# A nanobody on the helical face of a nucleotidyltransferase domain

The binder covers a largely helical surface of a polymerase beta nucleotidyltransferase domain-containing protein from a Candidatus Hydrothermota bacterium. Aromatic and aliphatic side chains run along this face, with charged residues around its rim. All structures and binding effects described here are predicted by computation, and none is measured.

Target sequence: MTNDEIIKEIVERLKKVPEVKKIIVFGSRARGDYSEESDIDLLVIGDFEGKIVWRRYHLLLNLIDLHEKIDIDIFPLREDELIELVDSGSSFWKEVIHSGSVVYGT

Starting nanobody: EVQLVESGGGLVQAGGSLRLFCAASGFTLSNYIMAWLRQAPGKRREWVALIDSDGDTLYADSVKDRFTISRDNAKNTVSLQMNSLKPEDTAIYFCARGNERGLDLWGQGTQVTVSS

Here is the predicted structure of the unmutated complex.
Amino acid sequence: MTNDEIIKEIVERLKKVPEVKKIIVFGSRARGDYSEESDIDLLVIGDFEGKIVWRRYHLLLNLIDLHEKIDIDIFPLREDELIELVDSGSSFWKEVIHSGSVVYGT
Amino acid sequence: EVQLVESGGGLVQAGGSLRLFCAASGFTLSNYIMAWLRQAPGKRREWVALIDSDGDTLYADSVKDRFTISRDNAKNTVSLQMNSLKPEDTAIYFCARGNERGLDLWGQGTQVTVSS
């Protein structure tokens, strides 16, 4: 599967989850310097409740067949949580926002 | 050897109950997220229930209030109590282990068939 085909399939599945509002691909897949074995890194912004591990599993379990083939790292945050991370000075989340590619939502 | 082995599957009438068991060997099950998933013929594998190391649980909407995941630390097992079974619950049920990043170990599965 091409990068575009994999990302499109992920988006088609995750957009059906009511909490999901926006999906941003980052890391090597966003930069274009990936191999077929590279992780897929996703910032998923939504109206999530509860602890991050449950949010991650709620999303990831829609992608089990893909995850058997490619490592998929999901970072499921509310918008206010992302803003707090950026405002606290996180260089990682600033870079994710700067260089990430919005593949779903506004 | 690290493995998960499911048991307790079988044929049951609609409205009936069944309890599945998953035995872990080679690791301490209570240190992990444990999951039940299922796969009906011709469908993608879907999650059913999760339990974490703190004992917190999560259920898919389709089984909520009918299924209960629980853990027996002394026996190193996780179980799934399935009540009010419907024909659409017919599937192979898999036990899985995970960490905070995802599932990393699967059992072979046990067949559950619910007749109308």

Residues are numbered sequentially along each chain, without antibody-specific numbering. The starting binder, which is the first lead, lays its CDR loops and part of its framework over target W54, Y57, L61 and I64. Each mutant is made from the current lead and compared with it.

## CDR3 and its neighbors around target Y57

If R101Y+G102Q is applied to the binder's CDR3, predicted binding stays flat. Tyrosine trades a salt bridge to target D73 for packing on target R56. Glutamine keeps the backbone hydrogen bond to target Y57 and adds packing and a hydrogen bond at target H67. Gains and losses may cancel, and the lead is unchanged.

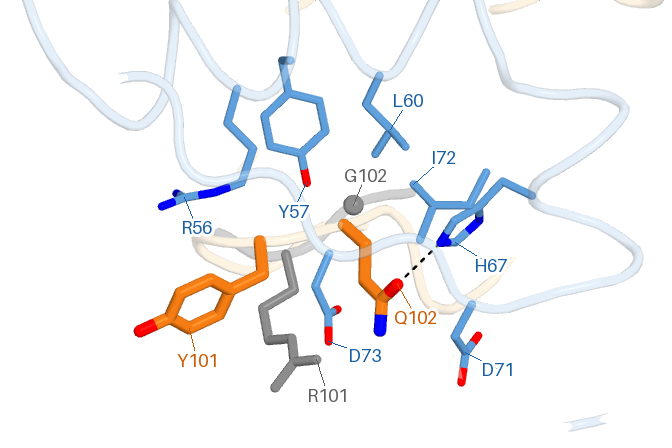
R101Y+G102Q near target R56, Y57, H67 and D73, with old side chains gray, new ones orange and target residues blue. In every panel, a dashed line is a polar contact in that particular model; some don't hold up in repeat predictions, and the text doesn't count them.

Judged against the current lead, the G98W+R101K mutant's predicted hold is far looser. In CDR3, G98 only grazes target Y57, while R101 pairs with target D73. Tryptophan may be too bulky here, but the mutant cannot be placed reliably, so the cause is uncertain.

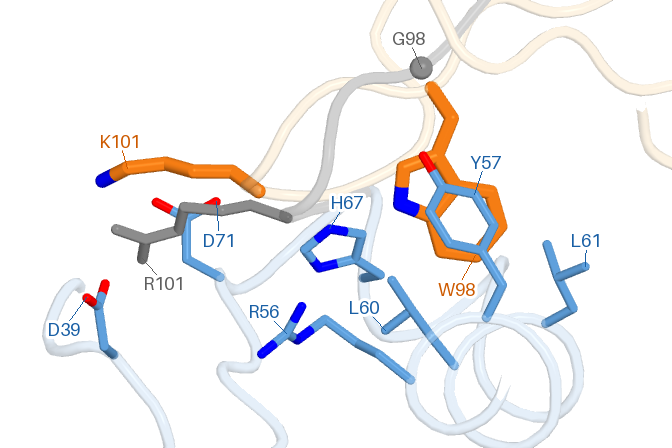
G98W+R101K laid onto the earlier design's pose, near target R56, Y57 and L60.

With I33F+G102V, predicted binding weakens. In the lead, CDR1's I33 rests against target W54 and Y57, and G102 bonds to Y57 through its backbone. Both swaps add bulk, but without a trustworthy pose, crowding is only a guess.

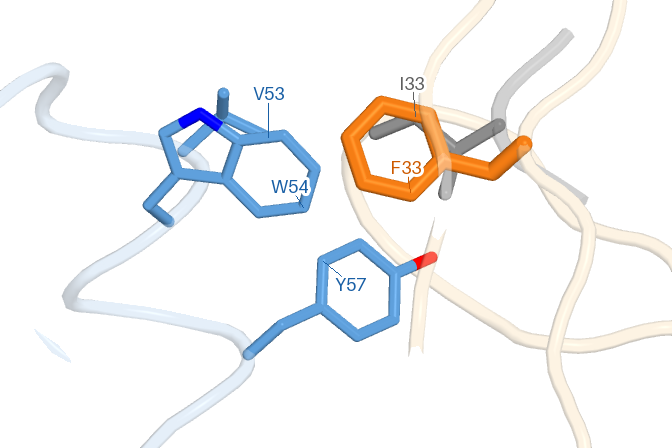
I33F beside target V53, W54 and Y57.

L58M+G102R versus the current lead gives the predicted advantage to the mutant, and both swaps are carried forward. In CDR2, methionine packs on target W54 as leucine did. R102 keeps the backbone bond, lies against target H67 and D71, and forms salt bridges with target D71 and D73, while binder R101 loses its bridge to D73. Arginine's reach and charge plausibly suit this acidic patch, though the pair cannot separate the two swaps.

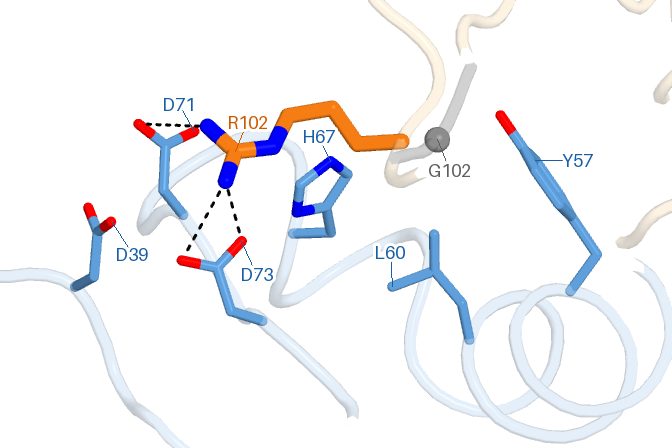
G102R among target Y57, H67, D71 and D73.

The R101Y+L103H mutant is expected to bind far less avidly than the current lead, and its pose is unresolved. In the lead's CDR3, R101 packs on target R56 and F75, and L103 on target Y57 and I64. R101Y appeared earlier in a neutral pair, so suspicion falls on placing polar histidine against a hydrophobic surface.

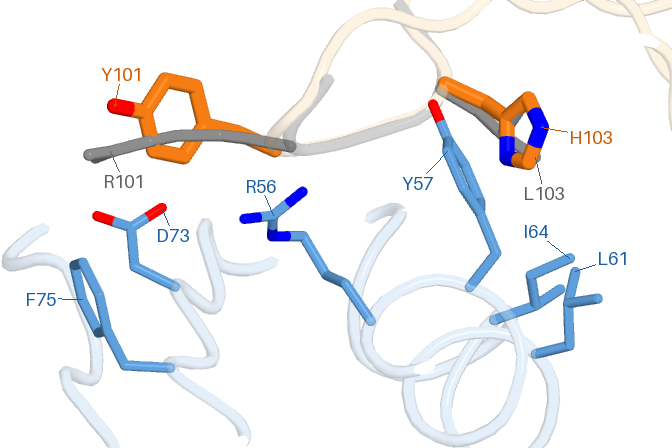
R101Y+L103H near target R56, Y57, I64 and F75.

Against the current lead, R102T+L103M is predicted to make a poorer binder. Threonine keeps the backbone bond and hydrogen-bonds to target H67, but gives up both salt bridges. Methionine retains target Y57 and loses target I64. Either loss could account for the decline.

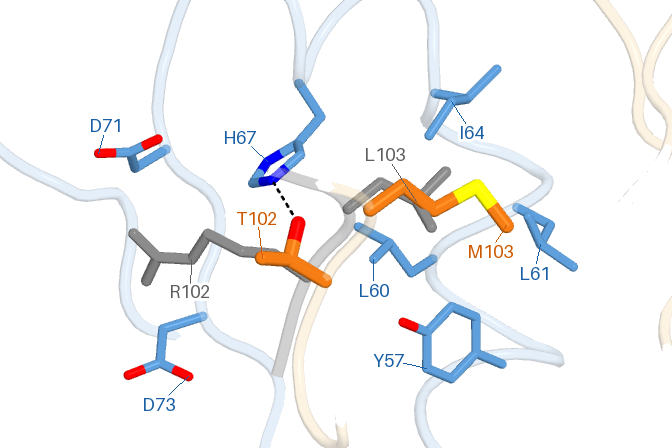
R102T+L103M near target Y57, I64, H67, D71 and D73.

If R101Q is applied alone, predicted binding stays level and the lead stands. Glutamine still packs on target R56, shedding both the like-charge approach to it and the contact with target F75. A positive charge at binder position 101 appears dispensable in this lead.

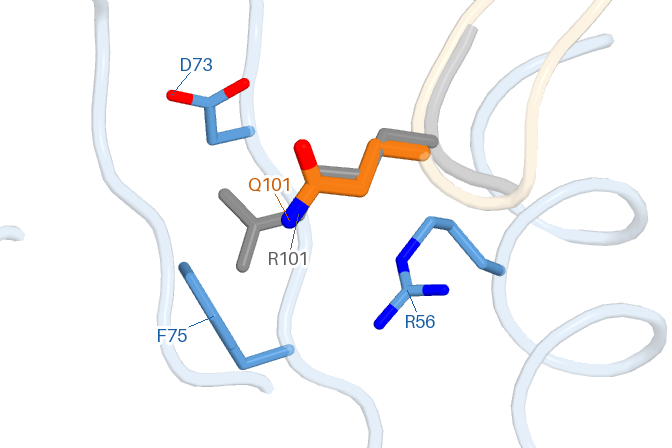
R101Q beside target R56, D73 and F75.

Judged against the current lead, the E100D mutant's modelled hold is neither firmer nor looser, and the swap is not kept. Either CDR3 residue hydrogen-bonds to target R56 through its backbone, which probably explains why a shorter side chain matters little.

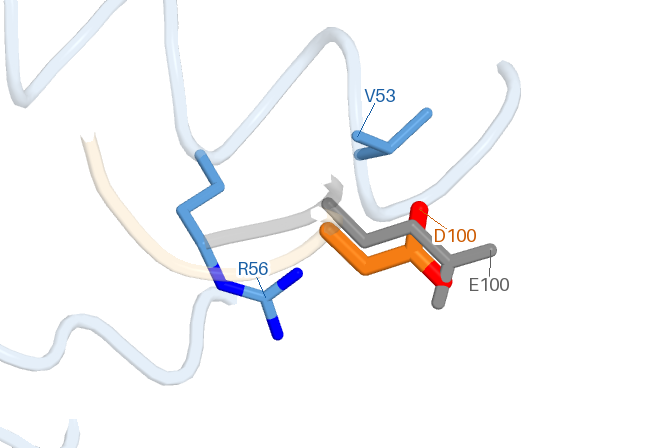
E100D beside target V53 and R56.

With T57I+L103S, predicted binding weakens sharply, and no dependable pose emerges. CDR2's T57 only brushes target W54, whereas L103 covers target Y57 and I64. Small, polar serine would be a poor substitute for that packing, although T57I may also contribute.

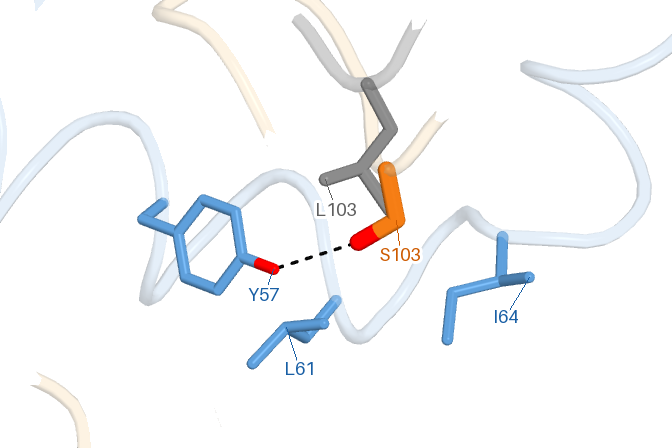
L103S near target Y57, L61 and I64.

## The charged rims at target K51 and D73

D54Y+D56E versus the current lead gives the predicted edge to the mutant, which becomes the lead. Both CDR2 aspartates formed salt bridges with target K51. Now tyrosine scarcely reaches that lysine, and glutamate keeps only the packing on target W54. Elsewhere, binder R101 regains target D73 and leaves target F75. These contacts do not readily explain the gain, but the two lysine bridges appear expendable.

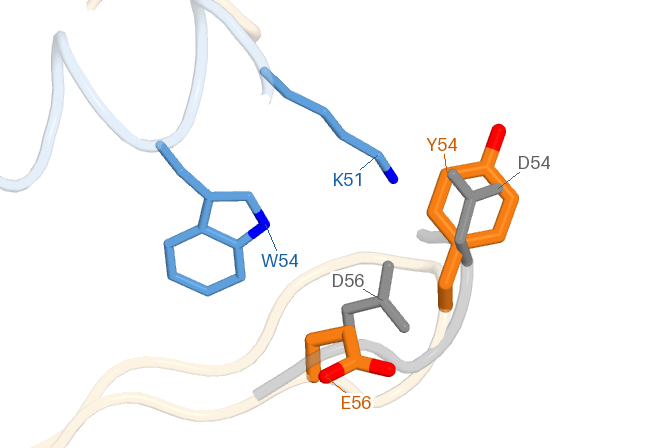
D54Y+D56E beside target K51 and W54.

The R102G mutant is predicted to bind less avidly than the current lead. Glycine preserves the backbone bond to target Y57, but loses the packing on target H67 and D71 and the salt bridges, which in this lead reach target D39, D71 and D73. This single reversal shows that the arginine side chain itself contributes in the model.

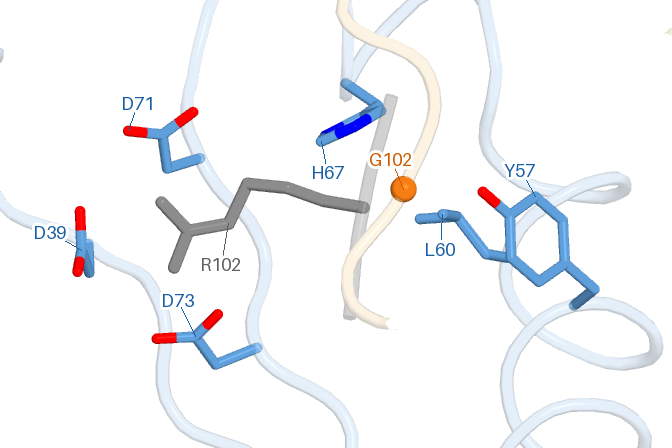
R102G near target D39, H67, D71 and D73.

Against the current lead, E100Y+R101S is predicted to leave a weaker binder. Tyrosine keeps the backbone bond to target R56 and adds packing on target V53, while serine loses the R56 packing and the bridge to target D73. Serine may be too short to serve as glutamine did, but neither swap is tested alone.

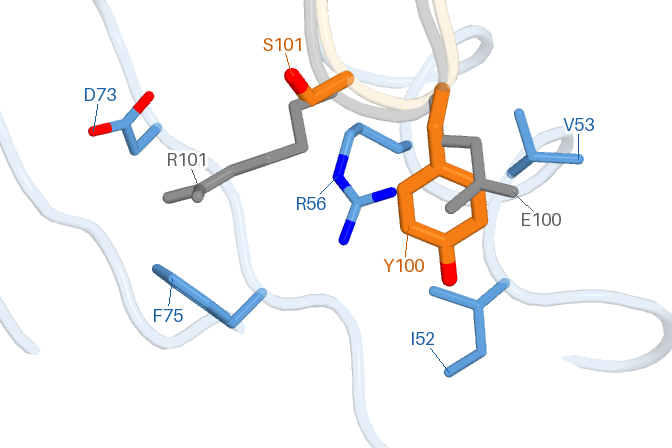
E100Y+R101S near target V53, R56 and D73.

## CDR2 and the hydrophobic face from target V53 to I64

If L50A+L103V is applied, predicted binding drops steeply. In CDR2, alanine keeps target W54 but loses target Y57 and L61. Valine still packs on target Y57 and I64, but lacks leucine's backbone bond to target H67. The backbone bonds from binder N99 and E100 also vanish, suggesting that trimming both leucines unsettles CDR3.

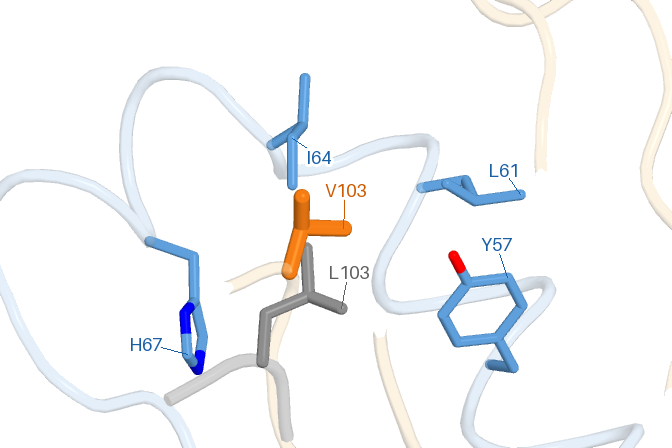
L103V among target Y57, L61, I64 and H67.

Judged against the current lead, the D52F mutant's predicted hold is firmer, and the swap is kept. This CDR2 aspartate touched target W54 and hydrogen-bonded to it, whereas phenylalanine spreads across target V53, W54 and Y57. Nearby, binder Y54 settles on target K51 and binder M58 reaches target H58, while binder L50 and E56 stop packing on W54. An aromatic ring probably suits this nonpolar patch better than a carboxylate, which is costly to remove from water.

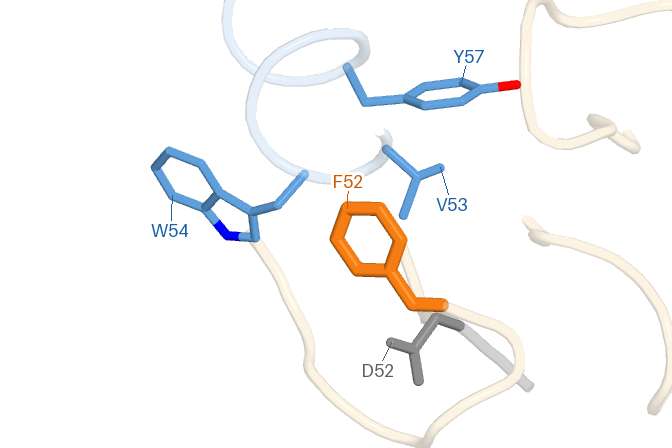
D52F against target V53, W54 and Y57.

With Y54V+R102N, predicted binding declines. Valine has no lasting target contact where tyrosine lay on target K51. Asparagine keeps the backbone bond and packs on target L60 and H67, but forfeits the salt bridges. That fits the glycine reversal, though the lost tyrosine may share the blame.

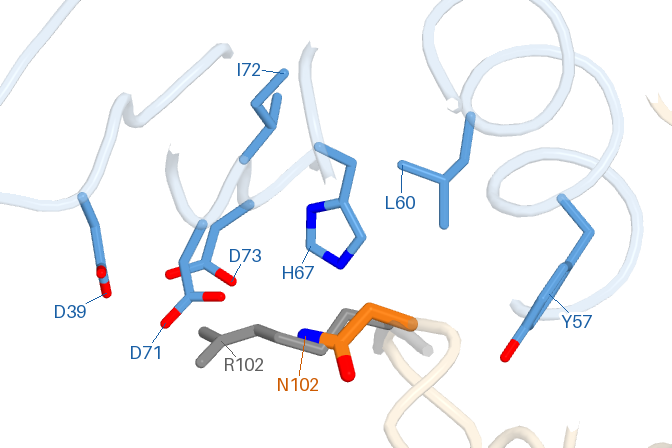
R102N near target L60, H67, D71 and D73.

Y54H+M58E versus the current lead leaves the predicted advantage with the lead. Histidine makes only glancing contact with target K51, and glutamate abandons methionine's packing on target W54 and H58. Charge may be ill suited to that aromatic surface, but the two CDR2 swaps cannot be disentangled.

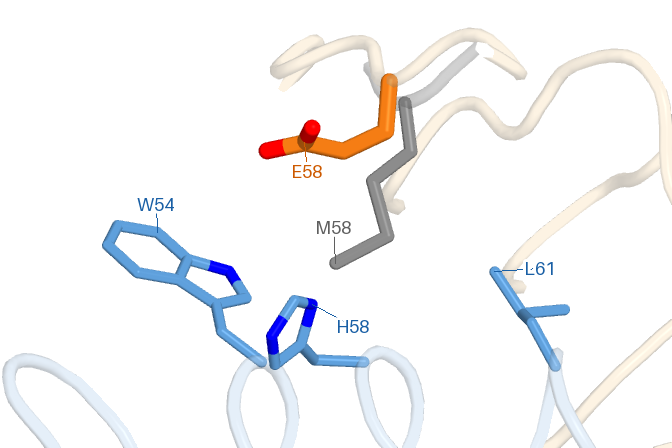
M58E beside target W54, H58 and L61.

## The whole interface

The best design carries D52F+D54Y+D56E+L58M+G102R. It is predicted to bind far better than the starting nanobody, with a confidently modelled interface.

Final sequence: EVQLVESGGGLVQAGGSLRLFCAASGFTLSNYIMAWLRQAPGKRREWVALIFSYGETMYADSVKDRFTISRDNAKNTVSLQMNSLKPEDTAIYFCARGNERRLDLWGQGTQVTVSS

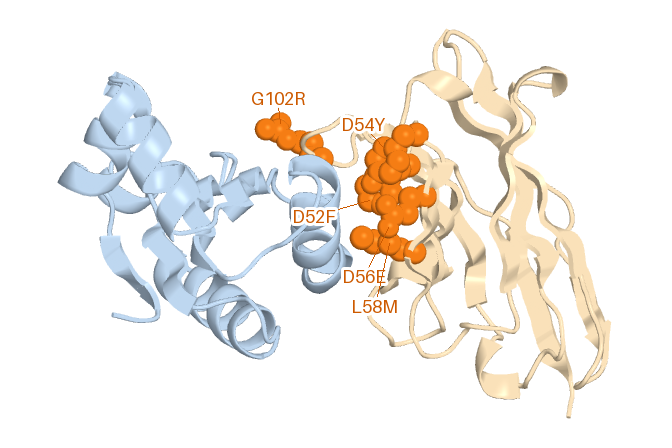
The final complex, with the target pale blue, the binder pale orange and side chains that differ from the start as orange spheres.

The predictions favor nonpolar cover along the target helix, with phenylalanine at binder position 52 over target V53, W54 and Y57. Binder I33, L50, M58 and L103 extend that cover, and the unvaried framework residues L37 and W47 meet target I64 and L61. At the rims, the predictions favor arginine at binder position 102, facing target D39, D71 and D73, and the binder's Y54 and E56 as a pair. The CDR3 backbone supplies hydrogen bonds to target R56 and Y57, and binder positions 100 and 101 tolerate aspartate and glutamine, respectively.

The clearest thing to avoid is losing binder R102. On the weaker evidence of paired swaps, the predictions also disfavor small or polar replacements for binder L103, trimming L50, smaller side chains in place of Y54, charge at position 58, and extra bulk at positions 33 and 98.